# Nanobody binding to a Hymenobacter DUF2493 protein

The target was a DUF2493 domain-containing protein from Hymenobacter. The site was a mostly helical surface, where a patch of alanine, valine and leucine side chains lay among polar and charged residues.

Target sequence: MKLAVIGSRQAATEAHYQQLARELDALAAARPITLIISGGAVGPDTHCVRYAKARGIPIQIHHPDYQSHGRAAPLVRNQLIINEAEACFALWDGVSKGTGHALRLARKRGLHLIIVVPLP

The starting binder was a 121-residue nanobody: QWQLVESGGGLVQAGGSLRLSCTASGFRSDILIMGWYRQTAGNEREWVALIDDIDETVYADSVKGRFTISRDNAKNTVYLQMNSLKPEDTAVYYCTALVRLGGRGSHAQYWGQGTPVTVSS

Here is the predicted structure of the unmutated complex.
């Protein structure tokens, strides 16, 4: 499955990486991950790049295009991520707006699997 | 045969209002984002306002509180209500649409021809 990985930028520690890796390993055991899709932000977006490289999973990164879209770039980038994904995994503090927007898009799009893991 | 047709531009005095509209037609796939950019002479095109298919909106700081973007899903039409217009709002206003192509992951961004807005002092 093509998996979008999103989350709160404060989820940037080694402990957060190890948590994300455990969750994605469990998910991959149930359904093979064929592509990881990242927004390139700090936190889970970066952690999933490291995870994908360590597991030999193809990765695609949609960086925000601030030159073209200014401060709208994260909104445009989230559309690109969710439009490509079949499933979504979020490591989320429950309040960050960028992850909240991406999760609302995922629900609107009817992704087959949406997993939200709260930050402690 | 896709089209983005803009209307509502023109000449207005400072402090006045205009309403721009843009209708998308001929697209066979979902429109993910619509919105407005503007360009003044000698400058790069700049973002003004966008609205997506879950009605999330975002505005440039220079227009926040004065401009309102909205859309009519039934007509594939986006509106820009421009209030409290200033001479620095003088520009050509371009409609844009981000459209899904074919399967998931494919997309393209389309542009209208532009509608001029002149705000006189």
């Amino acid at each position: 499955m093509k998996l979008a990985v999103i989350g709160s930028r404060q989820a940037a520690t080694e402990a957060h990486y190890q948590q994300l890796a455990r969750e994605l390993d469990a998910l991959a055991a149930a359904r093979p991950i064929t592509l990881i899709i990242s927004g390139g932000a700090v936190g889970p977006d970066t952690h999933c790049v490291r995870y994908a490289k360590a597991r030999g999973i193809p990765i695609q990164i949609h960086h925000p295009d601030y030159q073209s879209h200014g401060r709208a770039a994260p909104l445009v980038r989230n559309q690109l991520i969710i439009n490509e994904a079949e499933a979504c995994f979020a490591l989320w503090d429950g309040v960050s707006k960028g992850t909240g927007h991406a999760l609302r898009l995922a629900r609107k799009r009817g992704l087959h699997l949406i997993i939200v893991v709260p930050l402690p | 045969q896709w089209q983005l047709v803009e209307s509502g531009g023109g000449l207005v005095q400072a402090g006045g209002s205009l309403r721009l509209s843009c209708t998308a037609s001929g697209f066979r796939s979902d429109i993910l984002i619509m919105g407005w950019y503007r360009q003044t002479a000698g400058n790069e095109r700049e973002w003004v306002a966008l609205i997506d298919d879950i009605d999330e909106t975002v505005y440039a700081d220079s227009v926040k509180g004065r401009f309102t973007i909205s859309r009519d899903n039934a007509k594939n039409t986006v509106y820009l209500q421009m209030n409290s217009l200033k001479p620095e709002d003088t520009a050509v206003y371009y409609c844009t649409a981000l459209v899904r192509l074919g399967g998931r992951g494919s997309h393209a961004q389309y542009w209208g021809q532009g509608t001029p807005v002149t705000v006189s002092s």

All structures and binding effects here were computed, so experiments might show something different. Numbering is sequential along each chain rather than by an antibody scheme, and residues belong to the binder unless marked as the target's.

## CDR2 and the helical face

For the p.Asp53Asn variant, predicted affinity improved over the starting design. In CDR2, Asp53 had hydrogen-bonded to target Gln79, made a backbone hydrogen bond to target Lys108 and formed a salt bridge with target Arg109. Asn53 kept only the bond to target Gln79, while Ser106 in CDR3 gained a backbone hydrogen bond to target Asn83.

A neutral amide costs less to remove from water than a carboxylate, which may have outweighed the lost salt bridge. This design became the running best.

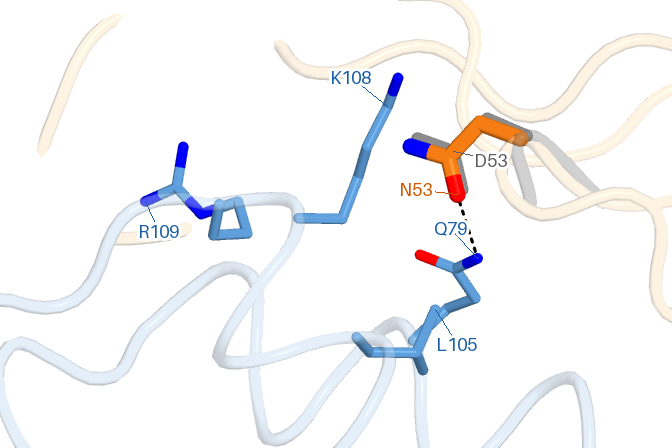
The p.Asp53Asn substitution, with the old side chain in gray, the new one in orange, and target Gln79, Leu105, Lys108 and Arg109 in blue. The close-ups each come from a single predicted structure, whose polar contacts are dashed; only those that persist from model to model count as bonds in the text.

By the model's reckoning, p.Val58Ala + p.Ala108Gly was a stronger binder than the running best. Ala58 in CDR2 rested against target Ala72 as valine had, so a methyl group seemed sufficient there. CDR3 position 108 had no lasting contact before or after, and framework Tyr37 gained a hydrogen bond to the backbone of target Ser68. Smaller residues may have let the binder settle differently, but neither substitution was tested alone. Both were carried forward.

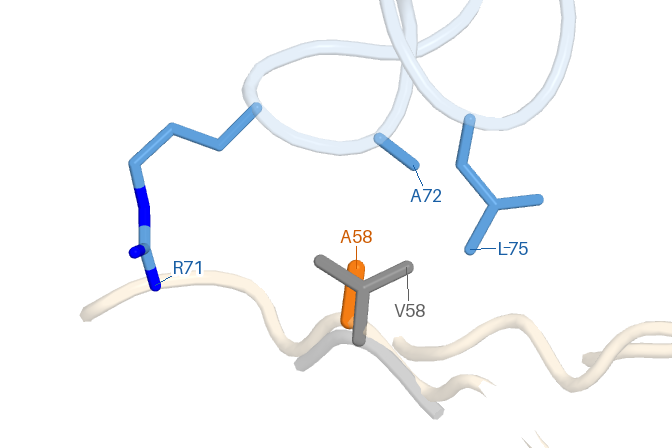
The p.Val58Ala substitution beside target Arg71, Ala72 and Leu75.

## CDR3 and the edges of the site

With p.Ser106Tyr, the binder's modelled hold on the target became looser. Ser106 only grazed target Asn83 in the running best, whereas Tyr106 made a backbone hydrogen bond to it. That bond needed no aromatic ring, and the contacts did not explain the decline. Serine stayed.

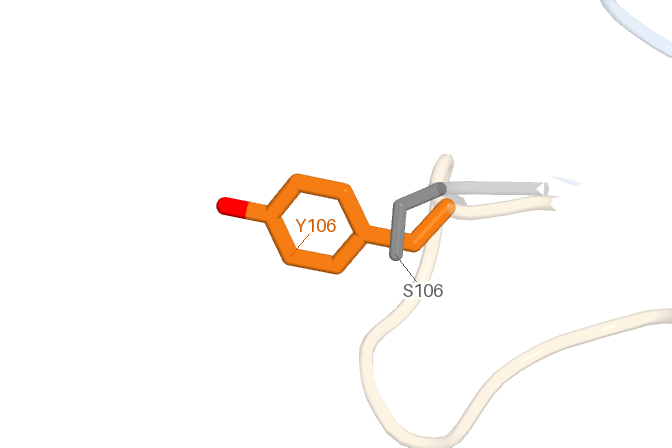
The p.Ser106Tyr substitution, with no target residue near enough to be drawn.

The p.His107Thr + p.Gln109Glu design appeared highly detrimental to predicted binding. His107 had lain against target Leu80, but the smaller threonine only brushed target Leu80 and Asn83. Position 109 skimmed target His69 with either side chain, and Arg100 lost its packing against target Asn83. Looser CDR3 packing or the added negative charge could have been responsible, and the pair was dropped.

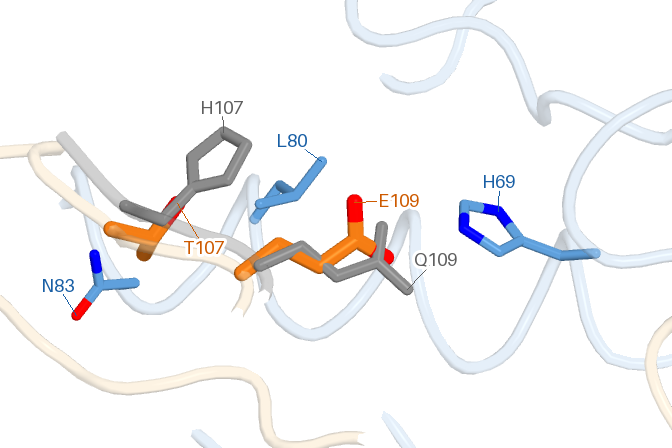
The p.His107Thr + p.Gln109Glu substitutions with target His69, Leu80 and Asn83.

What happened to computed binding with p.Thr57Ile + p.Gln109Thr was that it went up. CDR2 position 57 remained in marginal contact with target Leu75, and Thr109 gave up glutamine's faint contact with target His69. These contacts offered no clear reason for the gain. Both substitutions entered the running best.

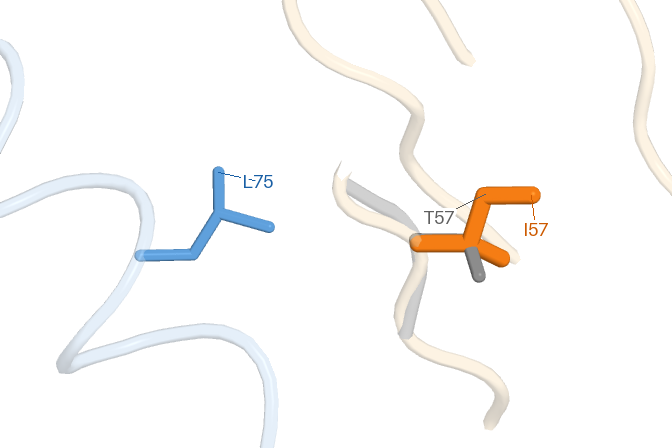
The p.Thr57Ile substitution near target Leu75.

## The loops around target Gln79

Applied to the running best, p.Leu32Ile + p.Arg104Lys disfavored binding in the model. In CDR1, Ile32 kept the backbone hydrogen bond to target Gln79, but packed against that residue instead of target Asn83. In CDR3, Arg104 had formed a salt bridge with target Glu86, despite sitting near the like charge of target Lys2. Lys104 merely brushed target Lys2 and Glu84. Either the shifted packing or the missing bridge could have mattered, and neither substitution was kept.

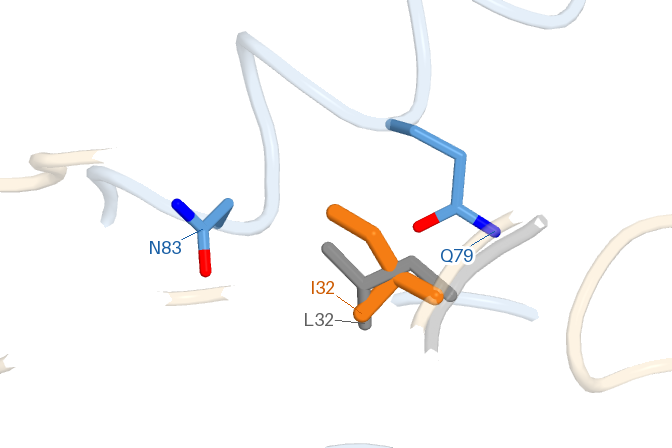
The p.Leu32Ile substitution beside target Gln79 and Asn83.

For the p.Asp52Ile + p.Arg100Gln variant, predicted affinity declined sharply. Asp52 in CDR2 had packed against target Leu75 and hydrogen-bonded to target Gln79 and His101. Isoleucine, with no polar side-chain atoms, simply leaned on target Gln79. Arg100 had packed against target Asn83 and bonded to both its side chain and backbone, while Gln100 hardly reached target Asn83 and Glu84.

The whole binder also shifted. Leu32 lost its bond to target Gln79, and framework Trp47 picked up the contact with target Leu75 that Ile33 lost. Tyr37 traded its bond to the side chain of target His69 for packing and a bond to that residue's backbone. Removing two polar anchors together probably unseated the interface, and the design was discarded.

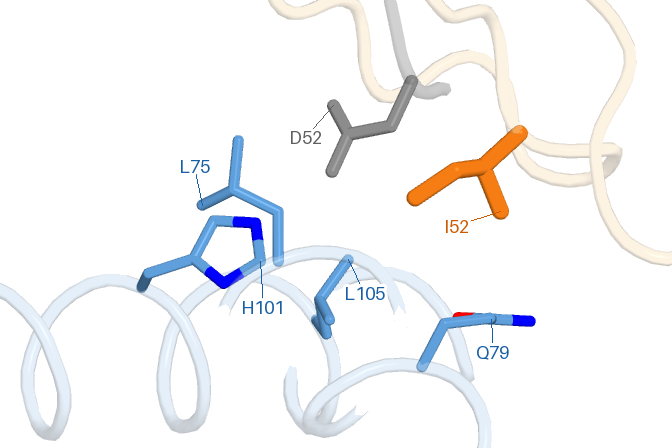
The p.Asp52Ile substitution among target Leu75, Gln79, His101 and Leu105.

By the model's reckoning, p.Ile33Glu + p.His107Tyr was a far weaker binder than the running best. Ile33 in CDR1 had nestled against target Leu75, Val76 and Gln79, and His107 against target Leu80. The variant could not be placed reliably on the target, so its contacts were unknown. Burying a carboxylate on a largely nonpolar patch was a plausible cause, although the bulkier tyrosine may have contributed. The running best stood.

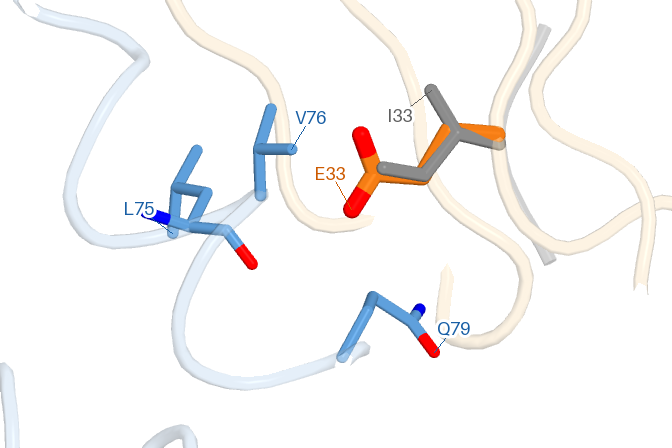
The p.Ile33Glu substitution with target Leu75, Val76 and Gln79.

## The later stretch of CDR3

With p.Gly105His, the predicted hold on the target was neither tighter nor looser. Gly105 had made a backbone hydrogen bond to target Asn83, whereas histidine found no stable partner. That bond seemed dispensable on its own, perhaps because other binder residues also held target Asn83. Glycine was retained.

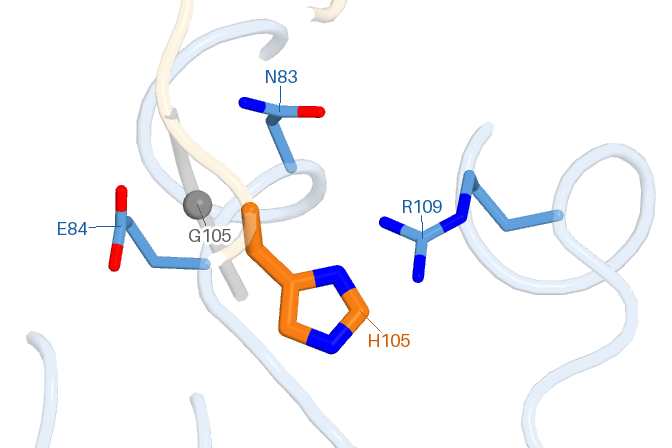
The p.Gly105His substitution near target Asn83, Glu84 and Arg109.

The p.Thr109Lys substitution appeared inconsequential for modelled binding. Threonine had no persistent contact, and the longer lysine just reached target His69. Its charge could probably remain in water at this peripheral position. The running best kept Thr109.

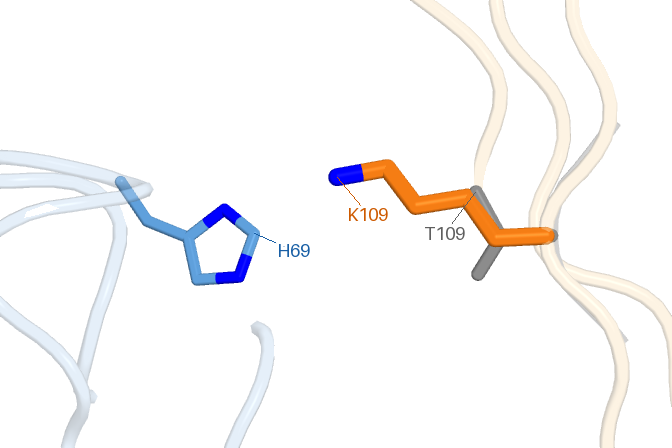
The p.Thr109Lys substitution near target His69.

## CDR1 and the nonpolar patch

What happened to predicted binding with p.Ile33Phe + p.Asn53Ser was that it went down. Where isoleucine had covered target Leu75, Val76 and Gln79, phenylalanine met only target Val76. Ser53 preserved the hydrogen bond to target Gln79 and added a backbone bond to target Lys108. Elsewhere, Arg100 gained packing against target Arg109, and Asp52 lost it against target Leu75. The flat ring may have fitted the helix less well than a branched chain, though its effect could not be separated from the serine's. Neither was adopted.

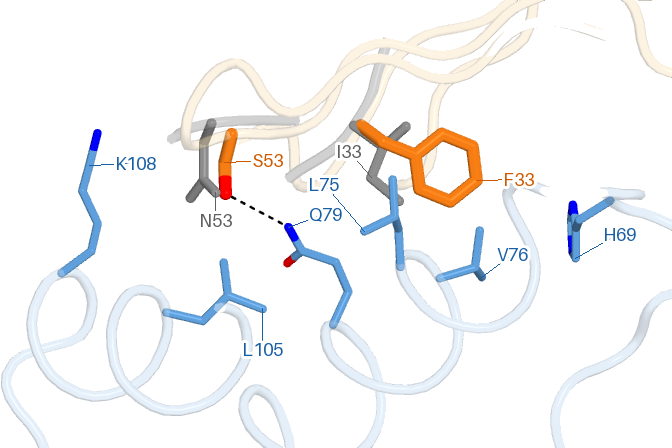
The p.Ile33Phe + p.Asn53Ser substitutions with target Leu75, Val76, Gln79 and Lys108.

Applied to the running best, p.Leu32Ile + p.Leu98Phe strongly disfavored computed binding. Ile32 packed against target Gln79, lacking both leucine's backbone bond to it and its contact with target Asn83. In CDR3, Leu98 had sat against target Leu80, but Phe98 met target His69 and Val76 instead. Arg100 lost its bond to the backbone of target Asn83, and Gly105 lost its bond to the same residue. The pair seemed to loosen the grip around target Leu80 and Asn83, and was set aside.

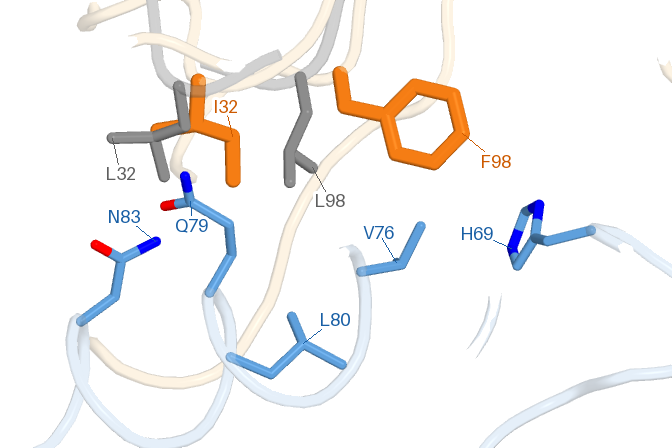
The p.Leu32Ile + p.Leu98Phe substitutions with target His69, Val76, Gln79, Leu80 and Asn83.

For the p.Ile33Lys variant, predicted affinity fell steeply. No dependable bound arrangement emerged once lysine replaced the isoleucine lying against target Leu75, Val76 and Gln79. This design isolated position 33 and, together with the earlier glutamate variant, suggested that the patch tolerated charge of either sign poorly. Ile33 stayed.

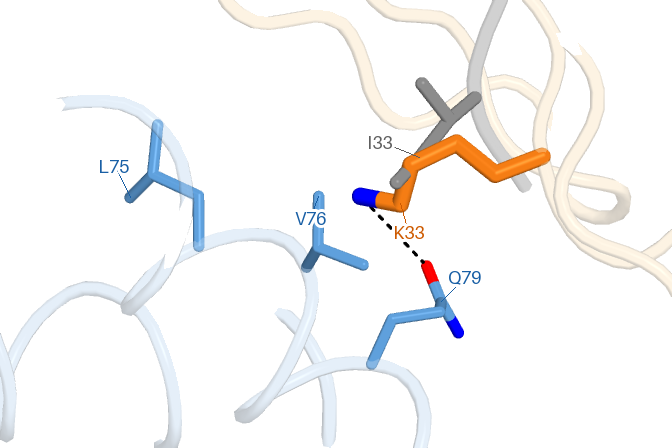
The p.Ile33Lys substitution with target Leu75, Val76 and Gln79.

## CDR3 beside target Leu80

By the model's reckoning, p.Arg104Lys + p.His107Asn was about as good a binder as the running best. Lys104 lacked the salt bridge to target Glu86 and only grazed target Lys2. Asn107 exchanged packing against target Leu80 for light contact with target Leu80 and Asn83, and Glu56 came away from target Leu75. The lost contacts seemed expendable here, which pointed tentatively to p.Leu32Ile as the liability in its earlier pairing with p.Arg104Lys. The running best was unchanged.

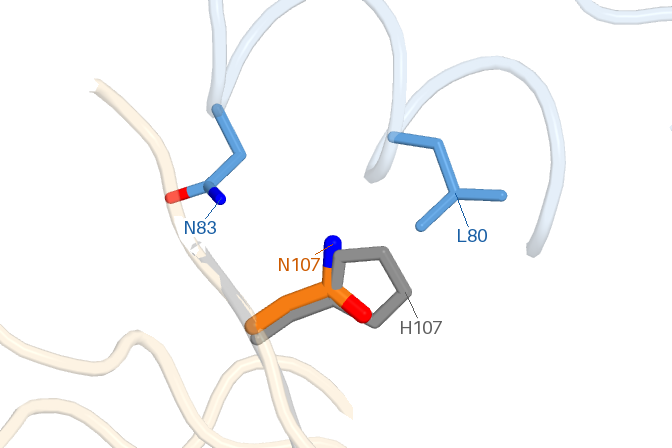
The p.His107Asn substitution beside target Leu80 and Asn83.

With p.Arg28Thr + p.His107Ser, the modelled hold stayed much the same. CDR1 position 28 had no lasting contact in either form, and Ser107 only skimmed target Leu80 and Asn83. Arg100 gained packing against target Arg109 but lost its bond to the backbone of target Asn83. Since both serine and asparagine were tolerated at position 107, lost histidine packing alone was unlikely to explain the large drop with p.His107Thr + p.Gln109Glu. This design was not carried forward.

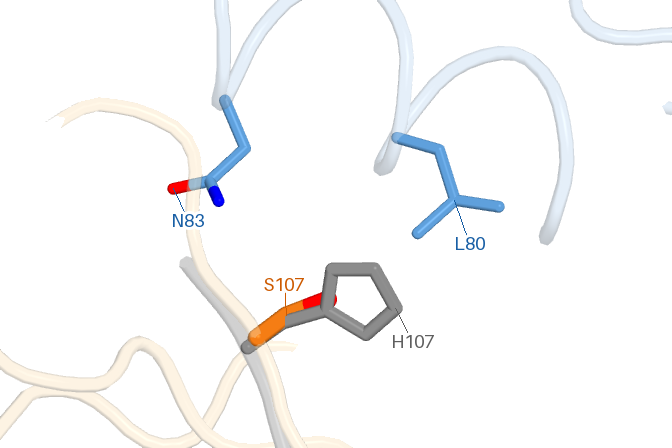
The p.His107Ser substitution beside target Leu80 and Asn83.

## The whole interface

The best design overall was p.Asp53Asn + p.Thr57Ile + p.Val58Ala + p.Ala108Gly + p.Gln109Thr. It was predicted to bind far better than the start, with a confidently modelled interface.

Final sequence: QWQLVESGGGLVQAGGSLRLSCTASGFRSDILIMGWYRQTAGNEREWVALIDNIDEIAYADSVKGRFTISRDNAKNTVYLQMNSLKPEDTAVYYCTALVRLGGRGSHGTYWGQGTPVTVSS

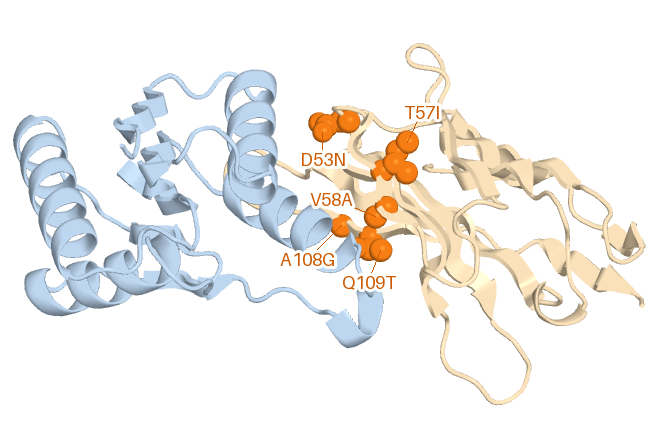
The final complex, with the target in pale blue, the binder in pale orange and side chains that differ from the start as orange spheres.

The predictions favored a branched, nonpolar Ile33 against target Leu75 and Val76, with polar partners for target Gln79 at positions 52 and 53. Neutral asparagine did better than aspartate at 53, and a small side chain sufficed at 58. They also favored keeping Leu32 and Arg100 on target Asn83 and Leu98 on target Leu80, though that evidence, like that for positions 52 and 58, came from paired substitutions. Framework Tyr37, Trp47 and Asp61 and CDR2 Leu50, Ile54 and Glu56 made further contacts but were never varied.

Positions 28, 104, 105, 107 and 109 accepted some substitutions. The predictions argued most clearly against charge at 33 and, less directly, against aromatic rings at 33 or 98 and isoleucine at 32 or 52. Tyrosine at 106 was also disfavored, as was the pairing of Thr107 with Glu109.